The starting design is a 117-residue nanobody, modelled against a UspA domain-containing protein from Eubacteriales. All structures here are computed, and every effect on binding comes from a calculation on the interface rather than an experiment.

Target sequence: MNQPSVVVCVTDQQSCVRLIHEGSRISVENSLPLYVLSVVPLKVAPRSCGEALEYLFSASREAGAEMTVFYHCDVLSTALSFIHKRNAAHVVLGQGSTADSSFIKGMMEGCGASIHVVDKNGSKTDYPTSARLDYNRGA

Starting nanobody: EVQLVESGGGLVQPGGSLRLSCVGSGRTIDYSFMGWYRQAPGQEPEFLARISQLGYTFYADSVKGRFTISRDLAKSTVYLQMDYLKPEDTAVYYCNAENFPRGEDAWGQGTQVTVSS

Here is the predicted structure of the unmutated complex.
Amino acid sequence: MNQPSVVVCVTDQQSCVRLIHEGSRISVENSLPLYVLSVVPLKVAPRSCGEALEYLFSASREAGAEMTVFYHCDVLSTALSFIHKRNAAHVVLGQGSTADSSFIKGMMEGCGASIHVVDKNGSKTDYPTSARLDYNRGA
Amino acid sequence: EVQLVESGGGLVQPGGSLRLSCVGSGRTIDYSFMGWYRQAPGQEPEFLARISQLGYTFYADSVKGRFTISRDLAKSTVYLQMDYLKPEDTAVYYCNAENFPRGEDAWGQGTQVTVSS
């Protein structure tokens, strides 16, 4: 049985280091292991995203987190599979290009973790498990 | 093998201060979730403080504002600064390291802190 964890979902942008820092705060508050996940859509050329991913890999190592990168066309399904495999109790997401309502709704419906959304300014919106009742009834 | 060695314990008067040190082998401090605990005779171990690999900290309510966890990566050392010490702080103090990727959980031998007039 896997111990609970914190999973940080990042894109291939260096600014996502803010999400790793939030994951570290949650991990220290809850004494949980920290994982970083990036799902890169298949249409993205690997060379064009390599610098950002290398930067995030280094930031993940500094945080004591294992970083995993998948190249896949189904970003939500791949992320949810990883989240279940790691028994995530907390998931950290960025607001921006990946923070549309359908992705966040999919995460709410697909996992039992508390969800933390961090915007570009560092402001955080938290969706604890108890808030999921509304999503489950409305989905 | 992960090894942790605490030092800095001793006898101190009420209201005094001590700084505990924990030296870790290799790069343990860099990659580990580091913490301080204490145990008085006949009692359960009590969590005091922890520090993440990025330096974020979390404190037990009983010591918040009086104790400070910090580290010096160049010296492979984690510290616990203890201020305004009380007789109730008398215990053996332990350093702990958790390296989740390697599955390692290590404890030091402990250092005695005695607060008495």
């Amino acid at each position: 049985m896997n111990q609970p964890s914190v999973v940080v979902c990042v894109t291939d942008q260096q600014s996502c280091v803010r999400l790793i820092h939030e994951g570290s705060r949650i991990s220290v508050e809850n004494s949980l292991p920290l994982y970083v996940l990036s799902v890169v859509p298949l249409k993205v050329a690997p060379r064009s995203c390599g610098e950002a991913l290398e930067y995030l890999f280094s930031a993940s190592r500094e945080a004591g987190a294992e970083m995993t990168v998948f190249y896949h066309c189904d970003v939500l399904s791949t992320a949810l599979s990883f989240i279940h495999k790691r028994n995530a109790a907390h998931v950290v997401l960025g607001q921006g290009s990946t923070a549309d309502s359908s992705f966040i709704k999919g995460m709410m419906e697909g996992c039992g973790a508390s969800i933390h959304v961090v915007d570009k300014n560092g402001s955080k919106t938290d969706y604890p498990t108890s808030a999921r009742l509304d999503y489950n009834r409305g989905a | 093998e992960v090894q942790l060695v605490e030092s800095g314990g001793g006898l101190v008067q009420p209201g005094g201060s001590l700084r505990l040190s924990c030296v870790g082998s290799g790069r343990t401090i860099d990659y580990s979730f580091m913490g301080w605990y204490r145990q008085a005779p006949g009692q359960e171990p009590e969590f005091l403080a922890r520090i993440s690999q990025l330096g974020y900290t979390f404190y037990a309510d009983s010591v918040k504002g009086r104790f400070t966890i910090s580290r010096d990566l160049a010296k492979s050392t984690v510290y616990l600064q203890m201020d305004y010490l009380k007789p109730e702080d008398t215990a053996v103090y332990y350093c702990n390291a958790e390296n989740f990727p390697r599955g390692e959980d290590a404890w030091g031998q402990g250092t005695q802190v005695t607060v008495s007039s």

Residues are numbered sequentially along each chain, not by an antibody scheme. The nanobody's CDR2 lies along a target helix running through H21, S24, R25, V28 and E29, and reaches across to the target's E62, A63 and G64. CDR1 meets the end of that helix, while CDR3 covers the loop that follows. All substitutions are in the nanobody, and each mutant is compared with the working design, the best so far.

What happens with P to V at position 101, in CDR3?

Result: Predicted binding is much weaker. P101 only grazes the target's G64, yet the mutant cannot be placed on the target with confidence. So light a contact does not explain the loss; proline's ring may instead hold the loop in shape.

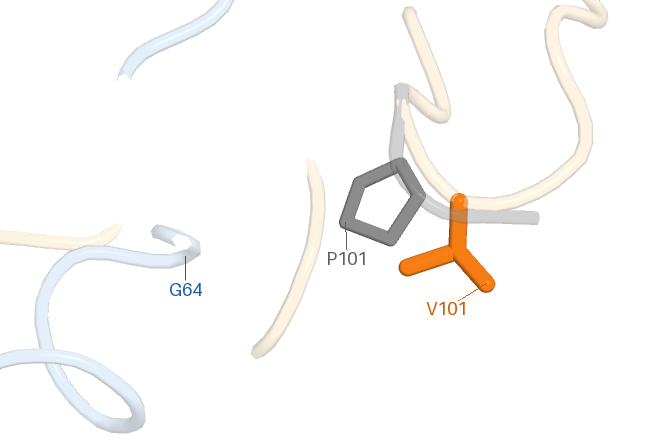
P to V at position 101, overlaid on the earlier pose near target G64, with the old side chain gray, the new one orange and the target blue. Dashes in these pictures mark polar contacts in a single prediction; the text follows the consensus of the predictions, so the two can differ.

How does L to F at position 54, in CDR2, fare?

Result: The substitution is predicted to be strongly deleterious. L54 sits among the target's H21, S24, E62 and A63, and with phenylalanine no reliable pose emerges. Both side chains are hydrophobic, so the likely problem is fitting a larger, rigid ring between two helical segments.

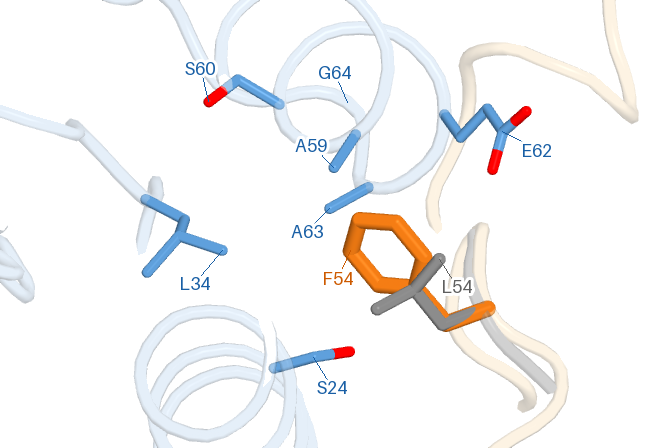
L to F at position 54, overlaid on the earlier pose near target S24, E62, A63 and G64.

What does F to Y at position 58, in CDR2, do?

Result: It is predicted to be very damaging. F58 rests against the target's V28 and E29, whereas the mutant's placement is uncertain. Tyrosine adds only a hydroxyl, which may lack room or a suitable hydrogen-bond partner.

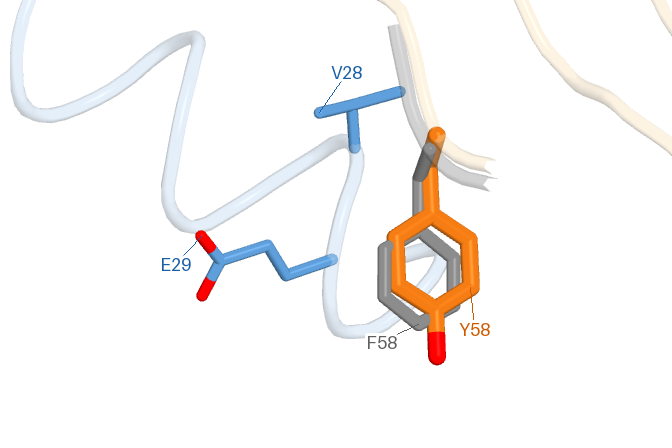
F to Y at position 58, overlaid on the earlier pose beside target V28 and E29.

And F to S at position 100, in CDR3?

Result: Predicted binding weakens sharply. F100 covers the target's Q3, L32 and P33, and the serine mutant finds no convincing pose. A small polar side chain probably cannot replace a broad ring on this largely nonpolar patch.

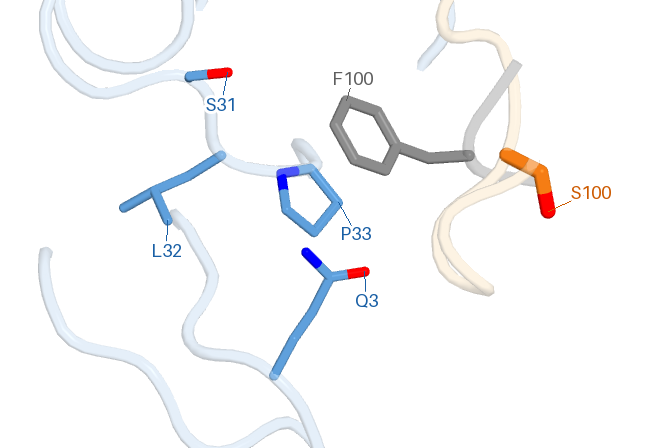
F to S at position 100, overlaid on the earlier pose near target Q3, L32 and P33.

What follows from F to Y at position 33, in CDR1?

Result: This is predicted to be highly deleterious. F33 lies against the target's S27, V28 and S31, but the model cannot settle where the mutant sits. The extra hydroxyl may crowd the site or be costly to bury.

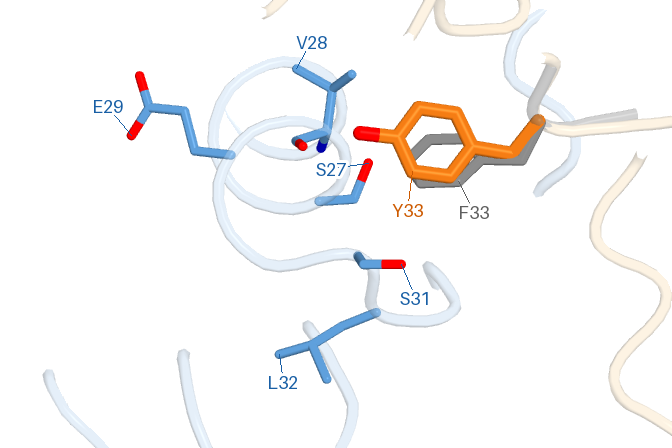
F to Y at position 33, overlaid on the earlier pose near target S27, V28 and S31.

What is the effect of E to D at position 98, in CDR3?

Result: Predicted binding is far weaker. E98 just brushes the target's S31, and the mutant has no dependable pose. The contacts offer little explanation, though aspartate holds the same negative charge closer to the backbone, where it might disturb the loop.

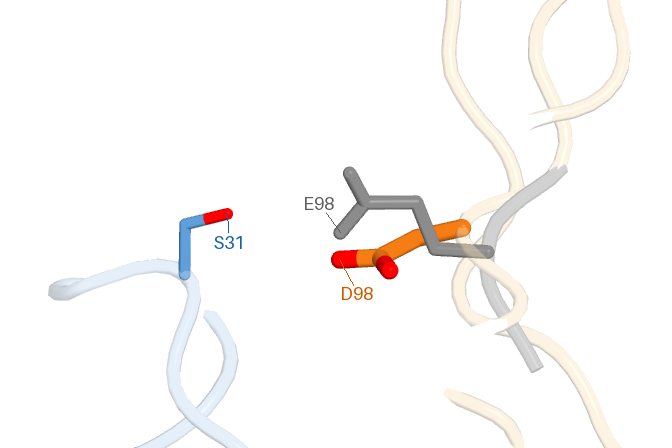
E to D at position 98, overlaid on the earlier pose beside target S31.

How does F to V at position 58 compare?

Result: The substitution is predicted to be severely damaging. The packing of F58 against the target's V28 and E29 gives way to an uncertain pose. Valine is hydrophobic but probably too short to cover both. Taken with the tyrosine mutant, this suggests a site particular about size and shape.

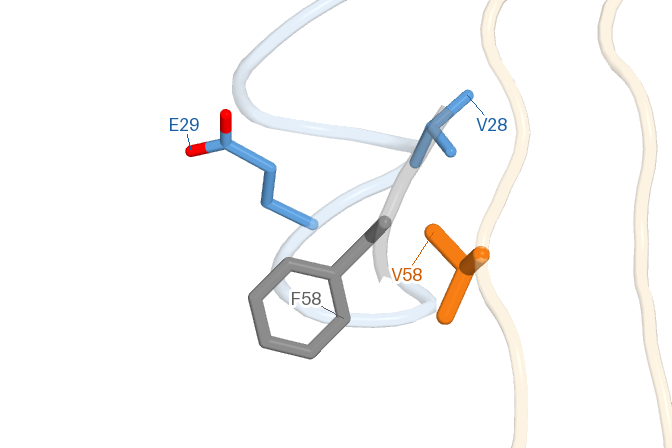
F to V at position 58, with target V28 and E29.

What about E to N at position 98?

Result: It is predicted to be beneficial, and this mutant becomes the working design. The faint contact with the target's S31 goes, and N98 has no lasting partner on the target. Elsewhere, the nanobody's R50 gains a hydrogen bond to the backbone of target E29. Asparagine is about the size of aspartate, so their opposite outcomes suggest that removing the charge helps, perhaps indirectly.

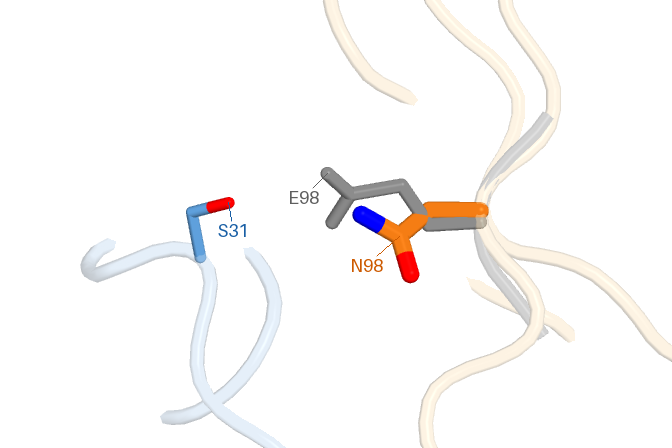
E to N at position 98, with target S31.

With N98 in place, what does F to N at position 33 do?

Result: Predicted binding becomes much weaker. In the working design, F33 presses on the target's S27 and V28; with asparagine, no trustworthy pose is found. A polar amide is probably a poor cover for the methyl groups of V28.

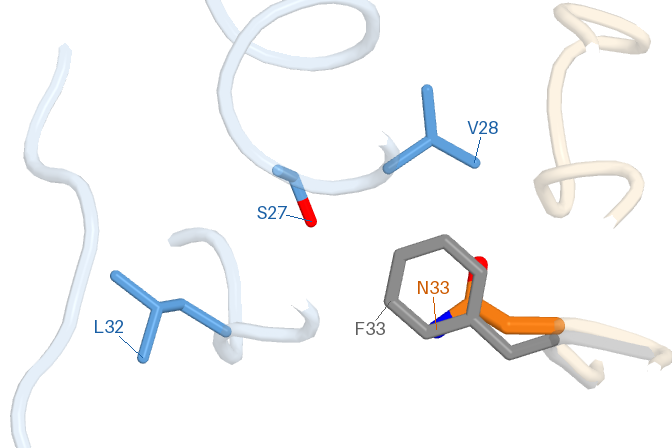
F to N at position 33, overlaid on the earlier pose near target S27, V28 and L32.

How does I to V at position 29, in CDR1, turn out?

Result: This is predicted to be strongly deleterious. The nanobody's I29 makes no sustained contact with the target, yet removing one methyl group leaves the pose in doubt. The contacts cannot account for this. Isoleucine may support CDR1 from within the nanobody.

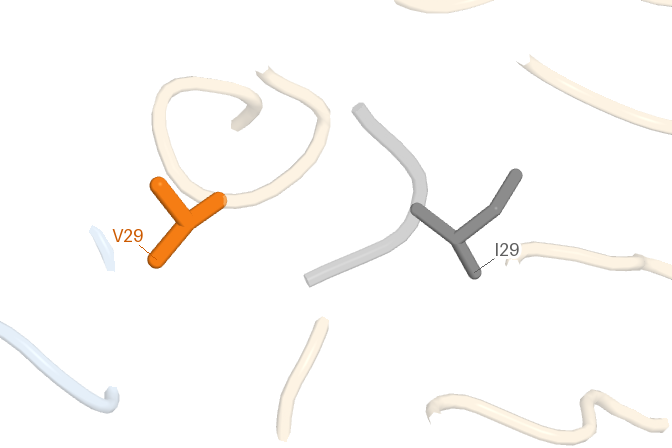
I to V at position 29, overlaid on the earlier pose, with no target residue close enough to draw.

What happens with Y to N at position 56, in CDR2?

Result: Predicted binding is far weaker. Y56 hydrogen-bonds to the target's H21 and R25 while lying against both and S24. The mutant cannot be positioned reliably. Asparagine can form hydrogen bonds too, but presumably lacks the reach and flat surface that this site uses.

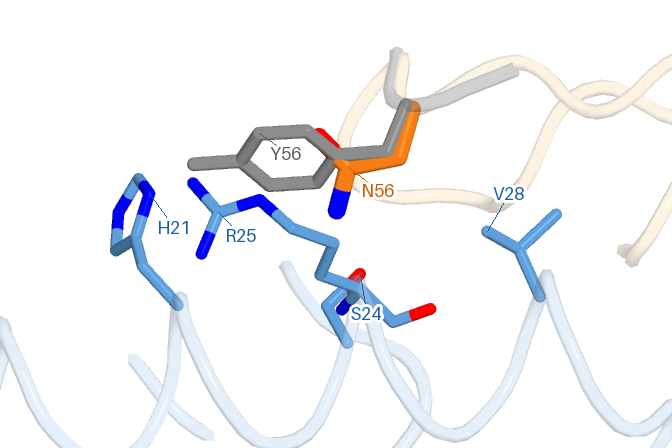
Y to N at position 56, overlaid on the earlier pose near target H21, S24, R25 and V28.

What comes of Q to P at position 53, in CDR2?

Result: The substitution is predicted to be highly advantageous, and it joins N98 in the working design. P53 touches the target's A63 and G64, just as glutamine does. Other contacts shift: the nanobody's Y31 now meets target R61 and E62, and its P101 settles against G64, while R50 gives up its hydrogen bond to target E29. Proline may stiffen CDR2 and let the neighbouring loops sit closer, and its compact nonpolar ring plausibly suits two such small target residues.

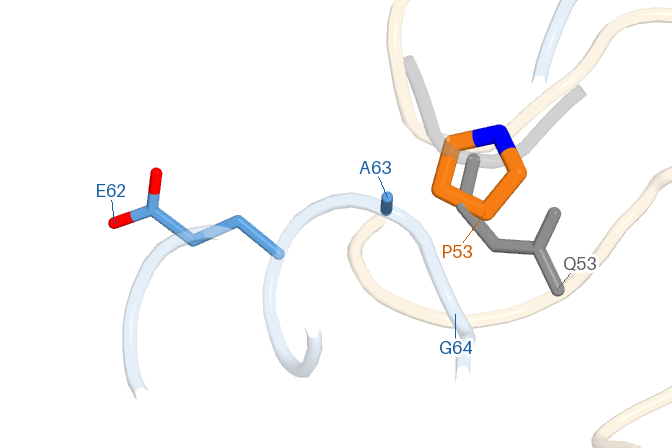
Q to P at position 53, with target E62, A63 and G64.

On this background, how does L to Y at position 54 fare?

Result: It is predicted to be very damaging. L54 still nestles among the target's H21, S24, E62 and A63, while the mutant has no well-defined pose. Tyrosine echoes phenylalanine, strengthening the inference that an aromatic ring is too bulky here.

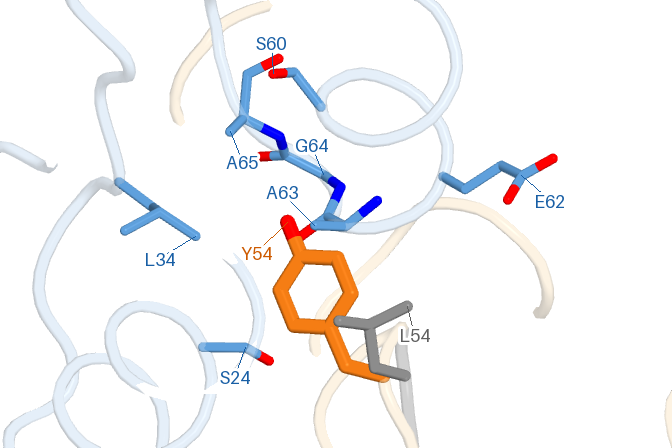
L to Y at position 54, overlaid on the earlier pose near target S24, E62, A63 and G64.

What does F to L at position 33 do?

Result: Predicted binding is stronger, so the working design takes L33 alongside P53 and N98. Where F33 touches the target's S27 and V28, L33 touches V28 and S31. The gain comes even though the nanobody's Y31 loses contact with target E62, and its P101 with G64 and A65. Unlike tyrosine and asparagine, leucine keeps this position nonpolar, and it may fit around V28 more easily than a rigid ring.

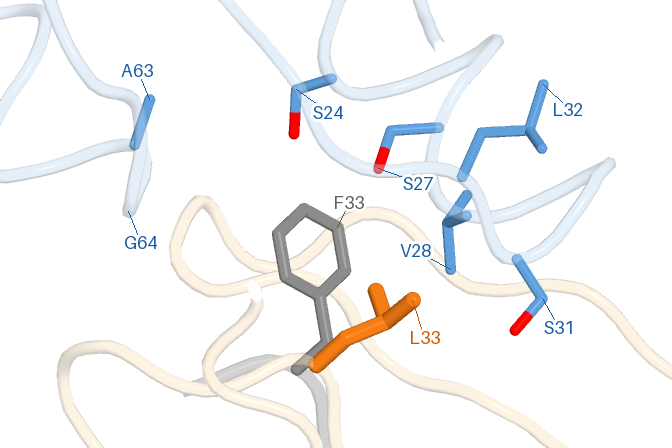
F to L at position 33, with target S27, V28 and S31 among the surrounding residues.

What is the effect of Y to V at position 56?

Result: Predicted binding weakens greatly. V56 lies against the target's R25 and V28, but loses tyrosine's hydrogen bonds to H21 and R25 and its packing on H21 and S24. Since neither a small polar nor a small hydrophobic side chain serves, the site appears to need both the ring and the hydroxyl's reach.

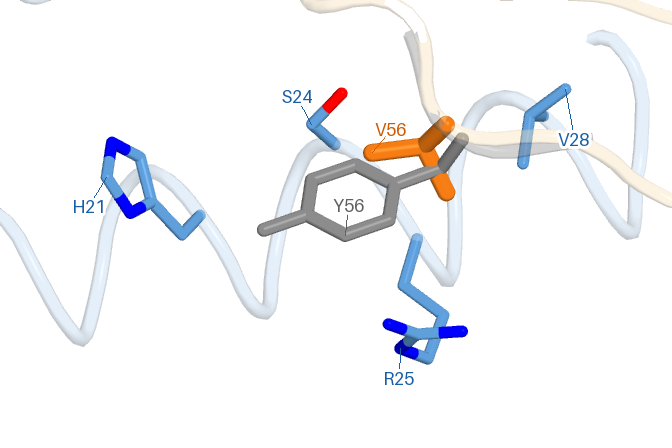
Y to V at position 56, with target H21, S24, R25 and V28.

The best design overall carries F to L at position 33, Q to P at position 53 and E to N at position 98. Its predicted binding is much stronger than that of the starting design, and its interface is modelled with confidence.

Final nanobody: EVQLVESGGGLVQPGGSLRLSCVGSGRTIDYSLMGWYRQAPGQEPEFLARISPLGYTFYADSVKGRFTISRDLAKSTVYLQMDYLKPEDTAVYYCNANNFPRGEDAWGQGTQVTVSS

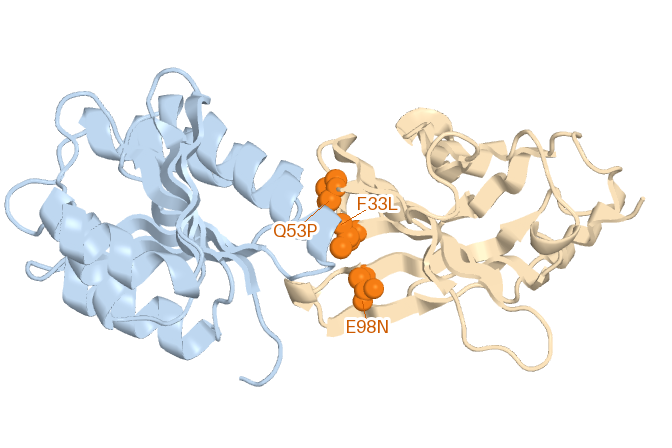
The final complex, with the target pale blue, the nanobody pale orange and the side chains that differ from the start as orange spheres.

What does this target want from a binder? The predictions favor close, mostly nonpolar packing around the target's V28, supplied by the nanobody's L33 and F58. Hydrogen bonds frame that patch: Y56 to target H21 and R25, S52 to target S24, and R50 to the backbone of target V28, although positions 50 and 52 are untested. Beside the target's A63, the predictions favor leucine at nanobody position 54 and proline at 53. They also favor a large hydrophobic side chain at 100, over the target's L32 and P33, and a neutral amide over an acid at 98.

They disfavor aromatic rings at nanobody position 54, polar groups at 33, an added hydroxyl at 58, and small side chains at 56, 58 and 100. They also favor keeping the nanobody's I29 and P101, which show that a residue can matter while making little or no contact with the target.